# Editing a minibinder against a Heliorestis LysR-family regulator

Let's begin with the surface our binder covers: a patch of helices, short strands and loops on a LysR-family transcriptional regulator from Heliorestis. It is largely polar, with serines, threonines and glutamines set among positively charged side chains.

Here is the target, possibly a single domain of the protein: MNFNQLKVFCLVAEVKSFSKAAKLAHLTQPAISSQIQSLESTLGATLFTRTSTGVYLTDAGQVAHHYIKKMLLIQEELNDQLRLHDQYLP

And here is the starting binder, 84 residues long: PEVLEDEDNLLDFVDGFIFESEDPEIRALQENMEEVLSAFKELFEKAKNSGGEQEVPIRNKDGKVVLRAFLRRGKDGLYYLTLQ

Computed backbone of the complex, before any changes:
Amino acid sequence: MNFNQLKVFCLVAEVKSFSKAAKLAHLTQPAISSQIQSLESTLGATLFTRTSTGVYLTDAGQVAHHYIKKMLLIQEELNDQLRLHDQYLP
Amino acid sequence: PEVLEDEDNLLDFVDGFIFESEDPEIRALQENMEEVLSAFKELFEKAKNSGGEQEVPIRNKDGKVVLRAFLRRGKDGLYYLTLQ
């Protein structure tokens, strides 16, 4: 599990399409689908349902989405704190 | 036939169909999925620009035809997909 997979997950959840997510991320659709499948395998849960009207979060996917958003915010905070730490006055 | 609204809907459906298939030959299409999805994109453009049913063979990495896909655009603006 890596943060790129988590970002891809959130993108798919937002746009409800692997095809659209691929376009937005500048990746191929198989790359998007493969990253989601890898994440689902790691978490031991199916996170999306694919229907003729779109791609939707399962119940487990809704739970994962809630926590993954928090993980990405914590990653951003870490990066922000390290930039402030490395800041110096010339 | 499966009723679809646009190209993205088609490609998302096909991805799910192949991934969830109980047929090992269909699941194996994941090994050359970029080429498979490209064939469906071409099928969609033909159906969008034509008044009749369009057909494309879907091939695995070895060139064997595993499925035949049929797509037509209805008067309602929706697309009707059949996989055989």

Every structure and every effect on binding here comes from computation, not from experiment.

The binder's first helix lies across target S17 to K23, Q29, S33, Q37 and R50. Its third helix meets target T28, Q29 and P30, and its first strand reaches the loop carrying target S52. We make each variant from the running best and compare the two.

## E5K

The E5K variant's affinity for the target is estimated to be higher than that of the running best, here the starting design. Binder position 5 sits in a loop, and neither glutamate nor lysine makes a steady contact with the target. The edit reverses a charge in a very acidic stretch of the binder, but the contacts don't explain the gain. We carry E5K forward.

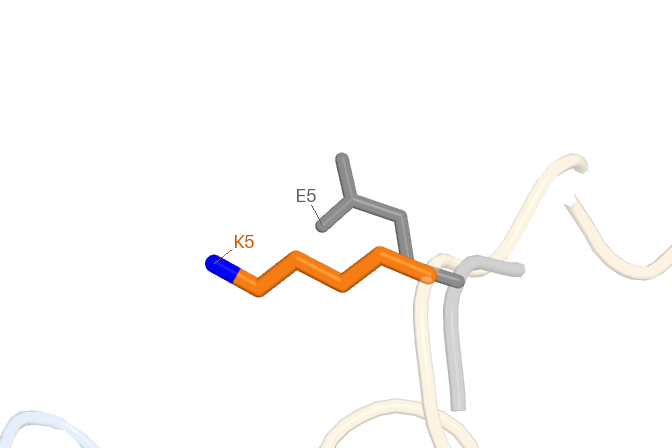
E5K, with no target residue near enough to draw; in these close-ups the old side chain is gray, the new one orange and target residues blue. Throughout, dashed lines are the polar contacts of just the one model drawn; the text goes by what most predictions agree on, which may be fewer bonds.

## L4S

With L4S, predicted binding goes down sharply. Leucine, in the binder's first strand, rests against target S52, and the smaller serine loses that contact. Hydrogen bonds from binder N9 to the S52 backbone and from binder D15 to target S33 also disappear, and a new salt bridge between binder D6 and target K20 doesn't compensate. The leucine may help seat the wider interface, so it stays.

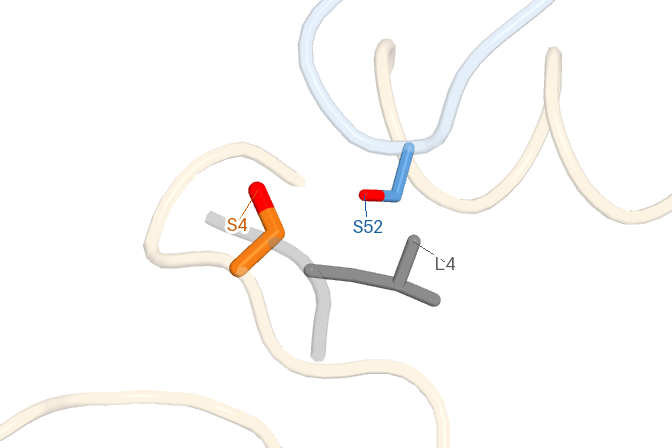
L4S beside target S52.

## F19L

If the binder takes on F19L, its engagement with the target will likely be enhanced. Both side chains, on the first helix, lie against target Q37. Perhaps the smaller leucine fits more comfortably, though the unchanged contact can't tell us. F19L joins E5K in the running best.

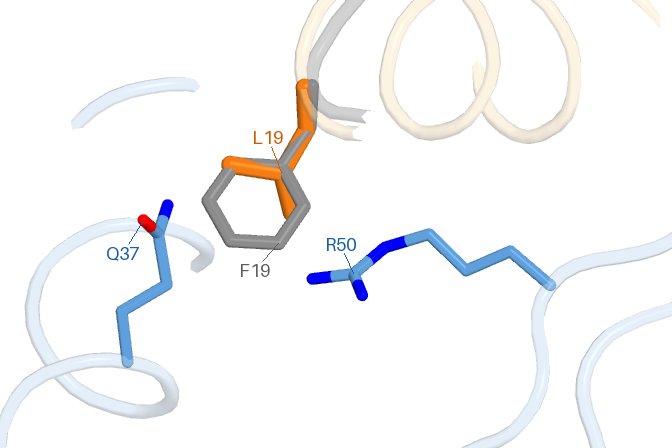
F19L with target Q37 and R50.

## F13Q

For F13Q, the estimated affinity is far below that of the running best. In the current model, this phenylalanine on the first helix leans on target S52. Glutamine makes no steady contact, and the binder adopts a different pose. I read that as a sign that the large nonpolar ring helps position the binder. We keep F13.

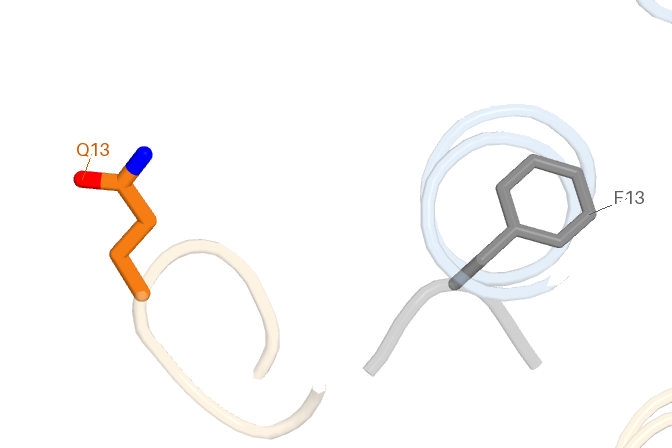
F13Q, with the old binder laid onto the new pose and no target residue near enough to draw.

## D12N

Now D12N: computed binding drops steeply. Binder D12, on the first helix, hydrogen-bonds to target S17 and the backbone of F18 and S19, and nestles against S17, F18 and V55. Asparagine keeps the hydrogen bonds but loses the packing on F18. Binder D8 gains a hydrogen bond to S17 while giving up its S19 packing and K23 salt bridge, and binder N9 lets go of S52.

Why should such a similar shape fare so differently? F18 and S19 begin a target helix, where exposed backbone NH groups welcome a negative charge. A neutral amide is probably a weaker partner, and D12 stays.

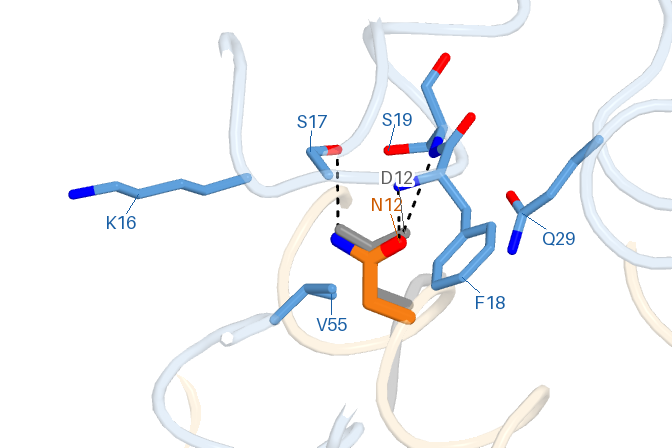
D12N among target K16, S17, F18, S19, Q29 and V55.

## D8P

Give the binder D8P, and its engagement will likely be impaired. This first-helix aspartate hydrogen-bonds to target S19, touches S19 and K20, and forms a salt bridge with K23. Proline retains only the K20 contact. Its ring offers neither a charge nor a hydrogen-bonding group, which plausibly accounts for the loss. We leave D8 in place.

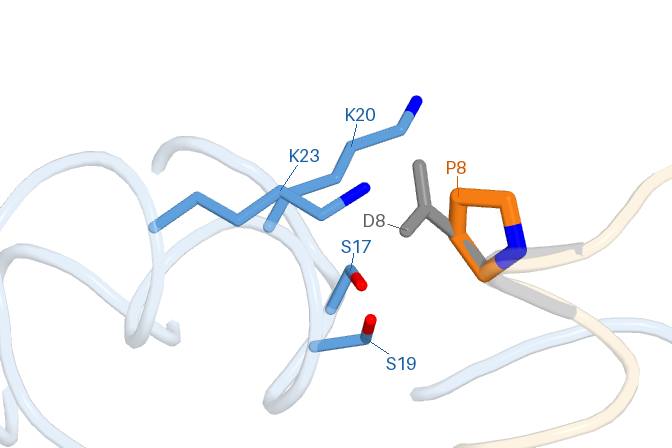
D8P with target S17, S19, K20 and K23.

## L11F/E34D

The L11F/E34D variant's affinity is estimated to be lower than that of the running best. At binder position 11, on the first helix, phenylalanine preserves the backbone hydrogen bond to target Q29 and adds contact with S19. On the third helix, E34 hydrogen-bonds to target T28 and lies against T28 and P30, while the shorter aspartate only grazes them. Lost reach is a reasonable suspect, but we can't separate the edits, and neither is kept.

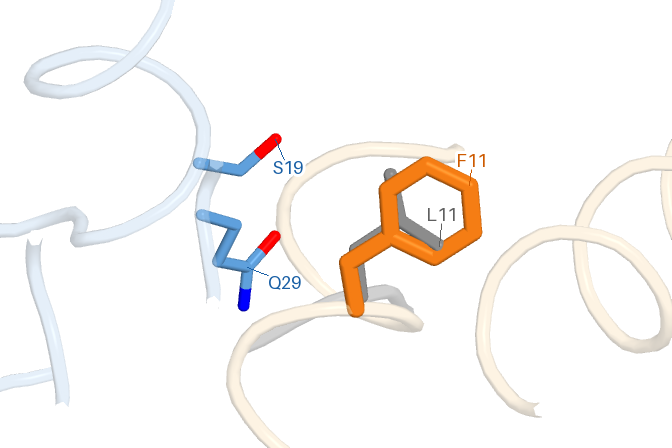
L11F with target S19 and Q29.

## L11V

With L11V alone, predicted binding falls a long way. Valine touches target S19 and Q29, but the binder's backbone hydrogen bond to Q29 is gone. Leucine and phenylalanine both support that bond. Valine branches close to the backbone and is less comfortable in a helix, so it may disturb the local geometry. L11 stays.

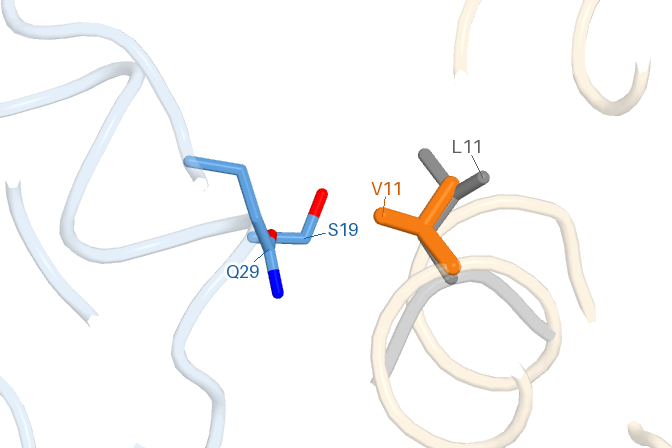
L11V with target S19 and Q29.

## L4E

If the binder takes on L4E, we expect its engagement to be severely impaired. Glutamate scarcely reaches target S52, and binder E2 and F13 lose their packing there too. Taken with L4S, this suggests that nonpolar bulk at position 4 organizes the binder around this target loop. We keep the leucine.

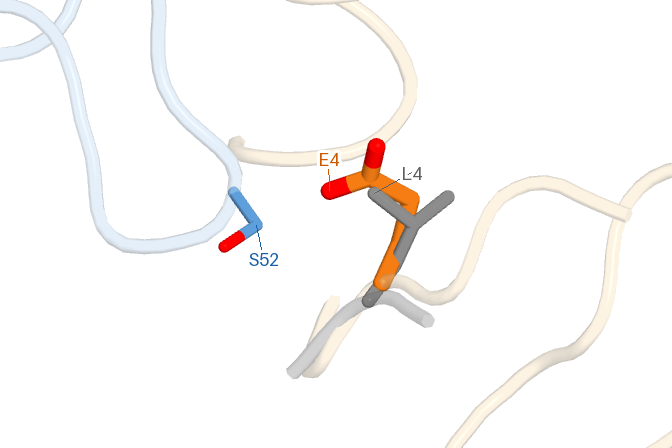
L4E beside target S52.

## E2A

The E2A variant's estimated affinity is close to that of the running best. In the current model, E2 in the binder's first strand hydrogen-bonds to target S52 and rests against it, whereas alanine hardly touches it. That bond seems to be worth little, perhaps because water would serve both partners about as well. The running best is unchanged.

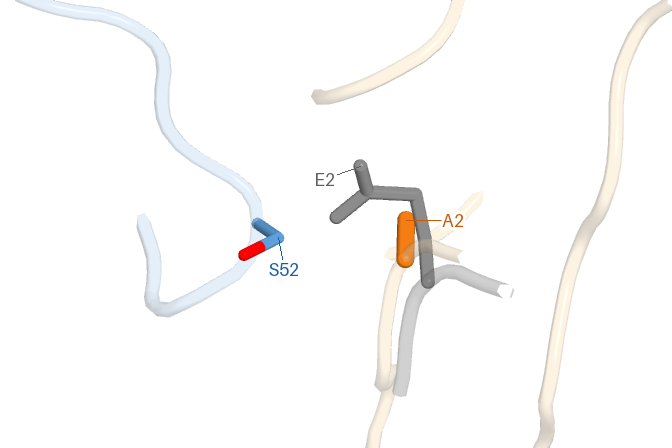
E2A beside target S52.

## D15L

Next, D15L: modelled binding goes down sharply. On the first helix, aspartate hydrogen-bonds to target S33 and forms a salt bridge with R50. Leucine can do neither, and simply lies against Q29 and S33. Binder E20 picks up a salt bridge with R50, but binder E2 and L4 lose their hold on S52. This polar site appears poorly suited to a hydrocarbon side chain, and we drop the edit.

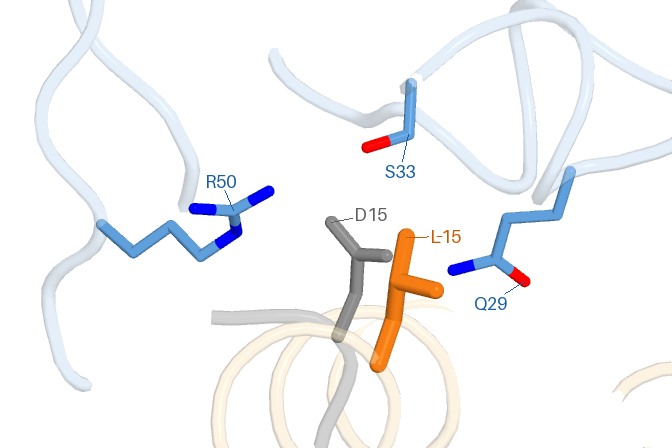
D15L with target Q29, S33 and R50.

## E2D/D15E

With E2D/D15E, the binder's engagement will likely be enhanced. The shortened side chain at position 2 only brushes target S52. The lengthened one at 15 keeps the S33 hydrogen bond and R50 salt bridge, adds a hydrogen bond to target Q29, and lies along Q29 and R50. Binder D12 gains a backbone hydrogen bond to R50 and binder F13 meets target T51, while binder L19 eases off Q37.

The glutamate's extra reach is the likelier explanation, since E2A changes little, though D15E is not tested alone. Both edits enter the running best.

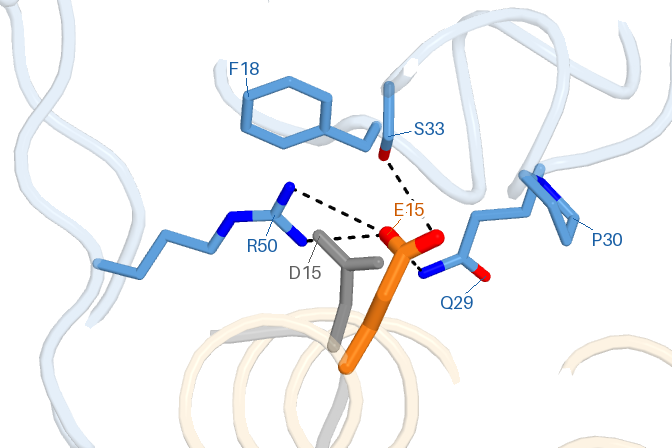
D15E with target F18, Q29, P30, S33 and R50.

## D12R/E15Q

The D12R/E15Q variant's affinity is estimated to be far lower than that of the running best. No reliable pose emerges, so we can't describe new contacts. The edits remove the negative charges facing the target's F18–S19 backbone and R50, and put a long, positive arginine in the aspartate's snug site. Either could be costly, and neither is kept.

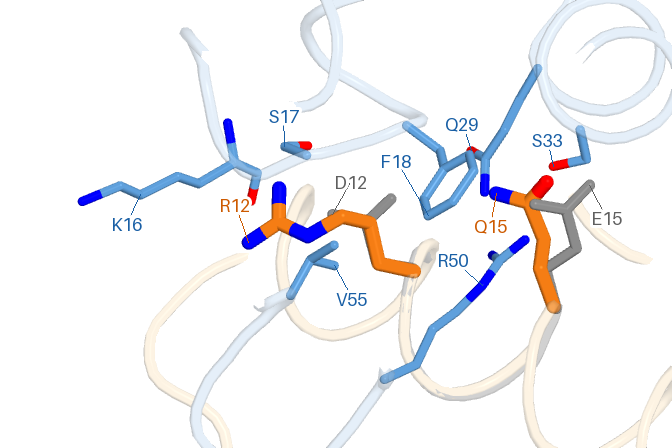
D12R/E15Q, laid onto the earlier design's pose, with target K16, S17, F18, Q29, S33, R50 and V55.

## E7W/L19E

For E7W/L19E, predicted binding drops steeply, and again the model cannot place the binder with confidence. Both positions are on the first helix: E7 only skims target K23, and L19 skims S33, Q37 and R50. Such light contacts don't explain the loss. A bulky tryptophan or a newly placed charge might unsettle the binder itself, but we can't say which. We drop both.

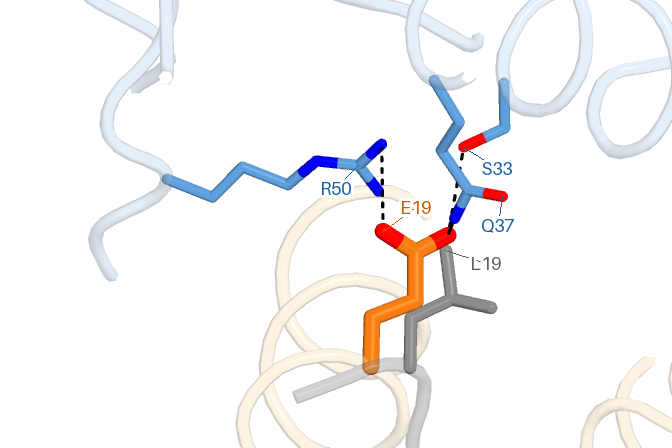
L19E with target S33, Q37 and R50.

## E15D/L37M

If the binder takes on E15D/L37M, its engagement will likely be greatly impaired. Aspartate at 15 still bonds to target S33 and R50 but no longer reaches Q29, and binder D12 loses its backbone bond to R50. On the third helix, leucine 37 sits against target Q29 and P30, which methionine hardly touches.

Binder D12 now bonds to Q29, binder E34 bonds to T28 and binder L19 returns to Q37, but these don't offset the loss. Both edits loosen contact around Q29, so both may contribute. The running best stands.

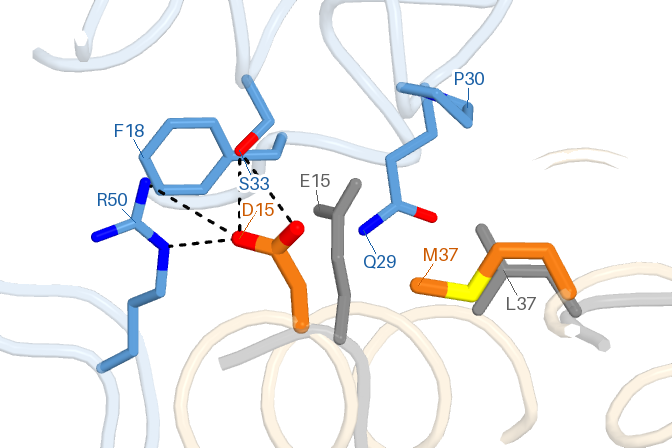
E15D/L37M with target F18, Q29, P30, S33 and R50.

## E15S

The E15S variant's estimated affinity is far below that of the running best. Serine hydrogen-bonds to target Q29 and R50, but the salt bridge, the S33 bond and the packing are lost, as is binder D12's backbone bond to R50. Polarity alone seems insufficient here without charge and length. We keep E15.

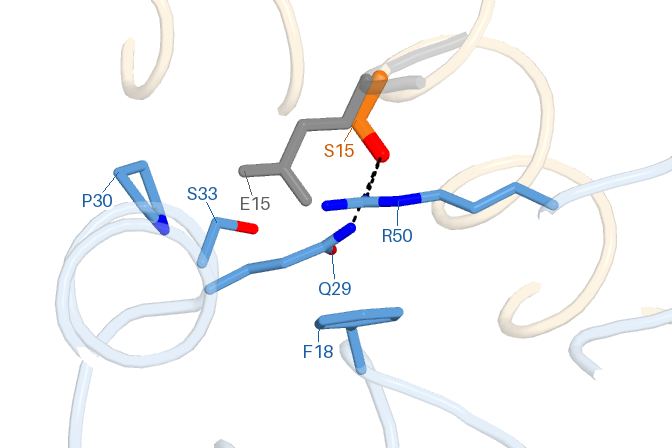
E15S with target F18, Q29, P30, S33 and R50.

## The design with E2D/E5K/D15E/F19L

The best design overall carries these four edits. Its modelled interface is confident, and it is predicted to bind far better than the starting design.

Here is its sequence: PDVLKDEDNLLDFVEGFILESEDPEIRALQENMEEVLSAFKELFEKAKNSGGEQEVPIRNKDGKVVLRAFLRRGKDGLYYLTLQ

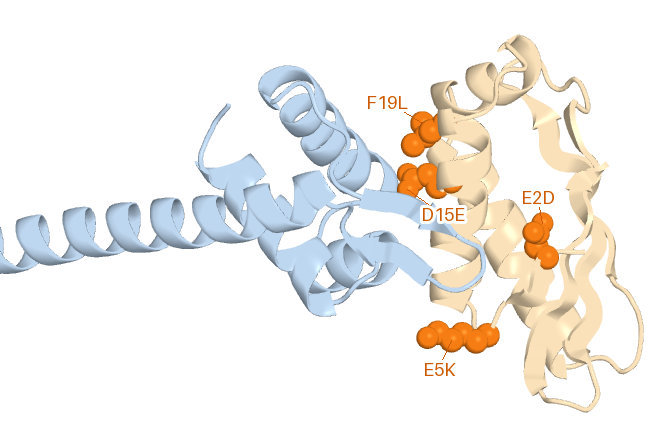
The final complex, with the target pale blue, the binder pale orange and the side chains that differ from the start as orange spheres.

## What this target wants from a binder

The predictions favor acidic side chains along the binder's first helix. They want aspartate at 12 against the target's S17–S19 segment, aspartate at 8 toward S19 and K23, and glutamate at 15 spanning Q29, S33 and R50.

Around those, they favor nonpolar support: binder L4 and F13 at the target's S52 loop, and L11 with its backbone bonded to Q29. On the third helix, M33, E34 and L37 cover the target's T28–P30 stretch, though the evidence for E34 and L37 comes from paired edits and M33 is untested. Lysine at 5 and leucine at 19 are preferred for reasons the contacts leave open, and position 2 looks tolerant.

What the predictions discourage is removing the charge at binder positions 8, 12 or 15, putting polar residues at 4 or 13, or placing valine at 11.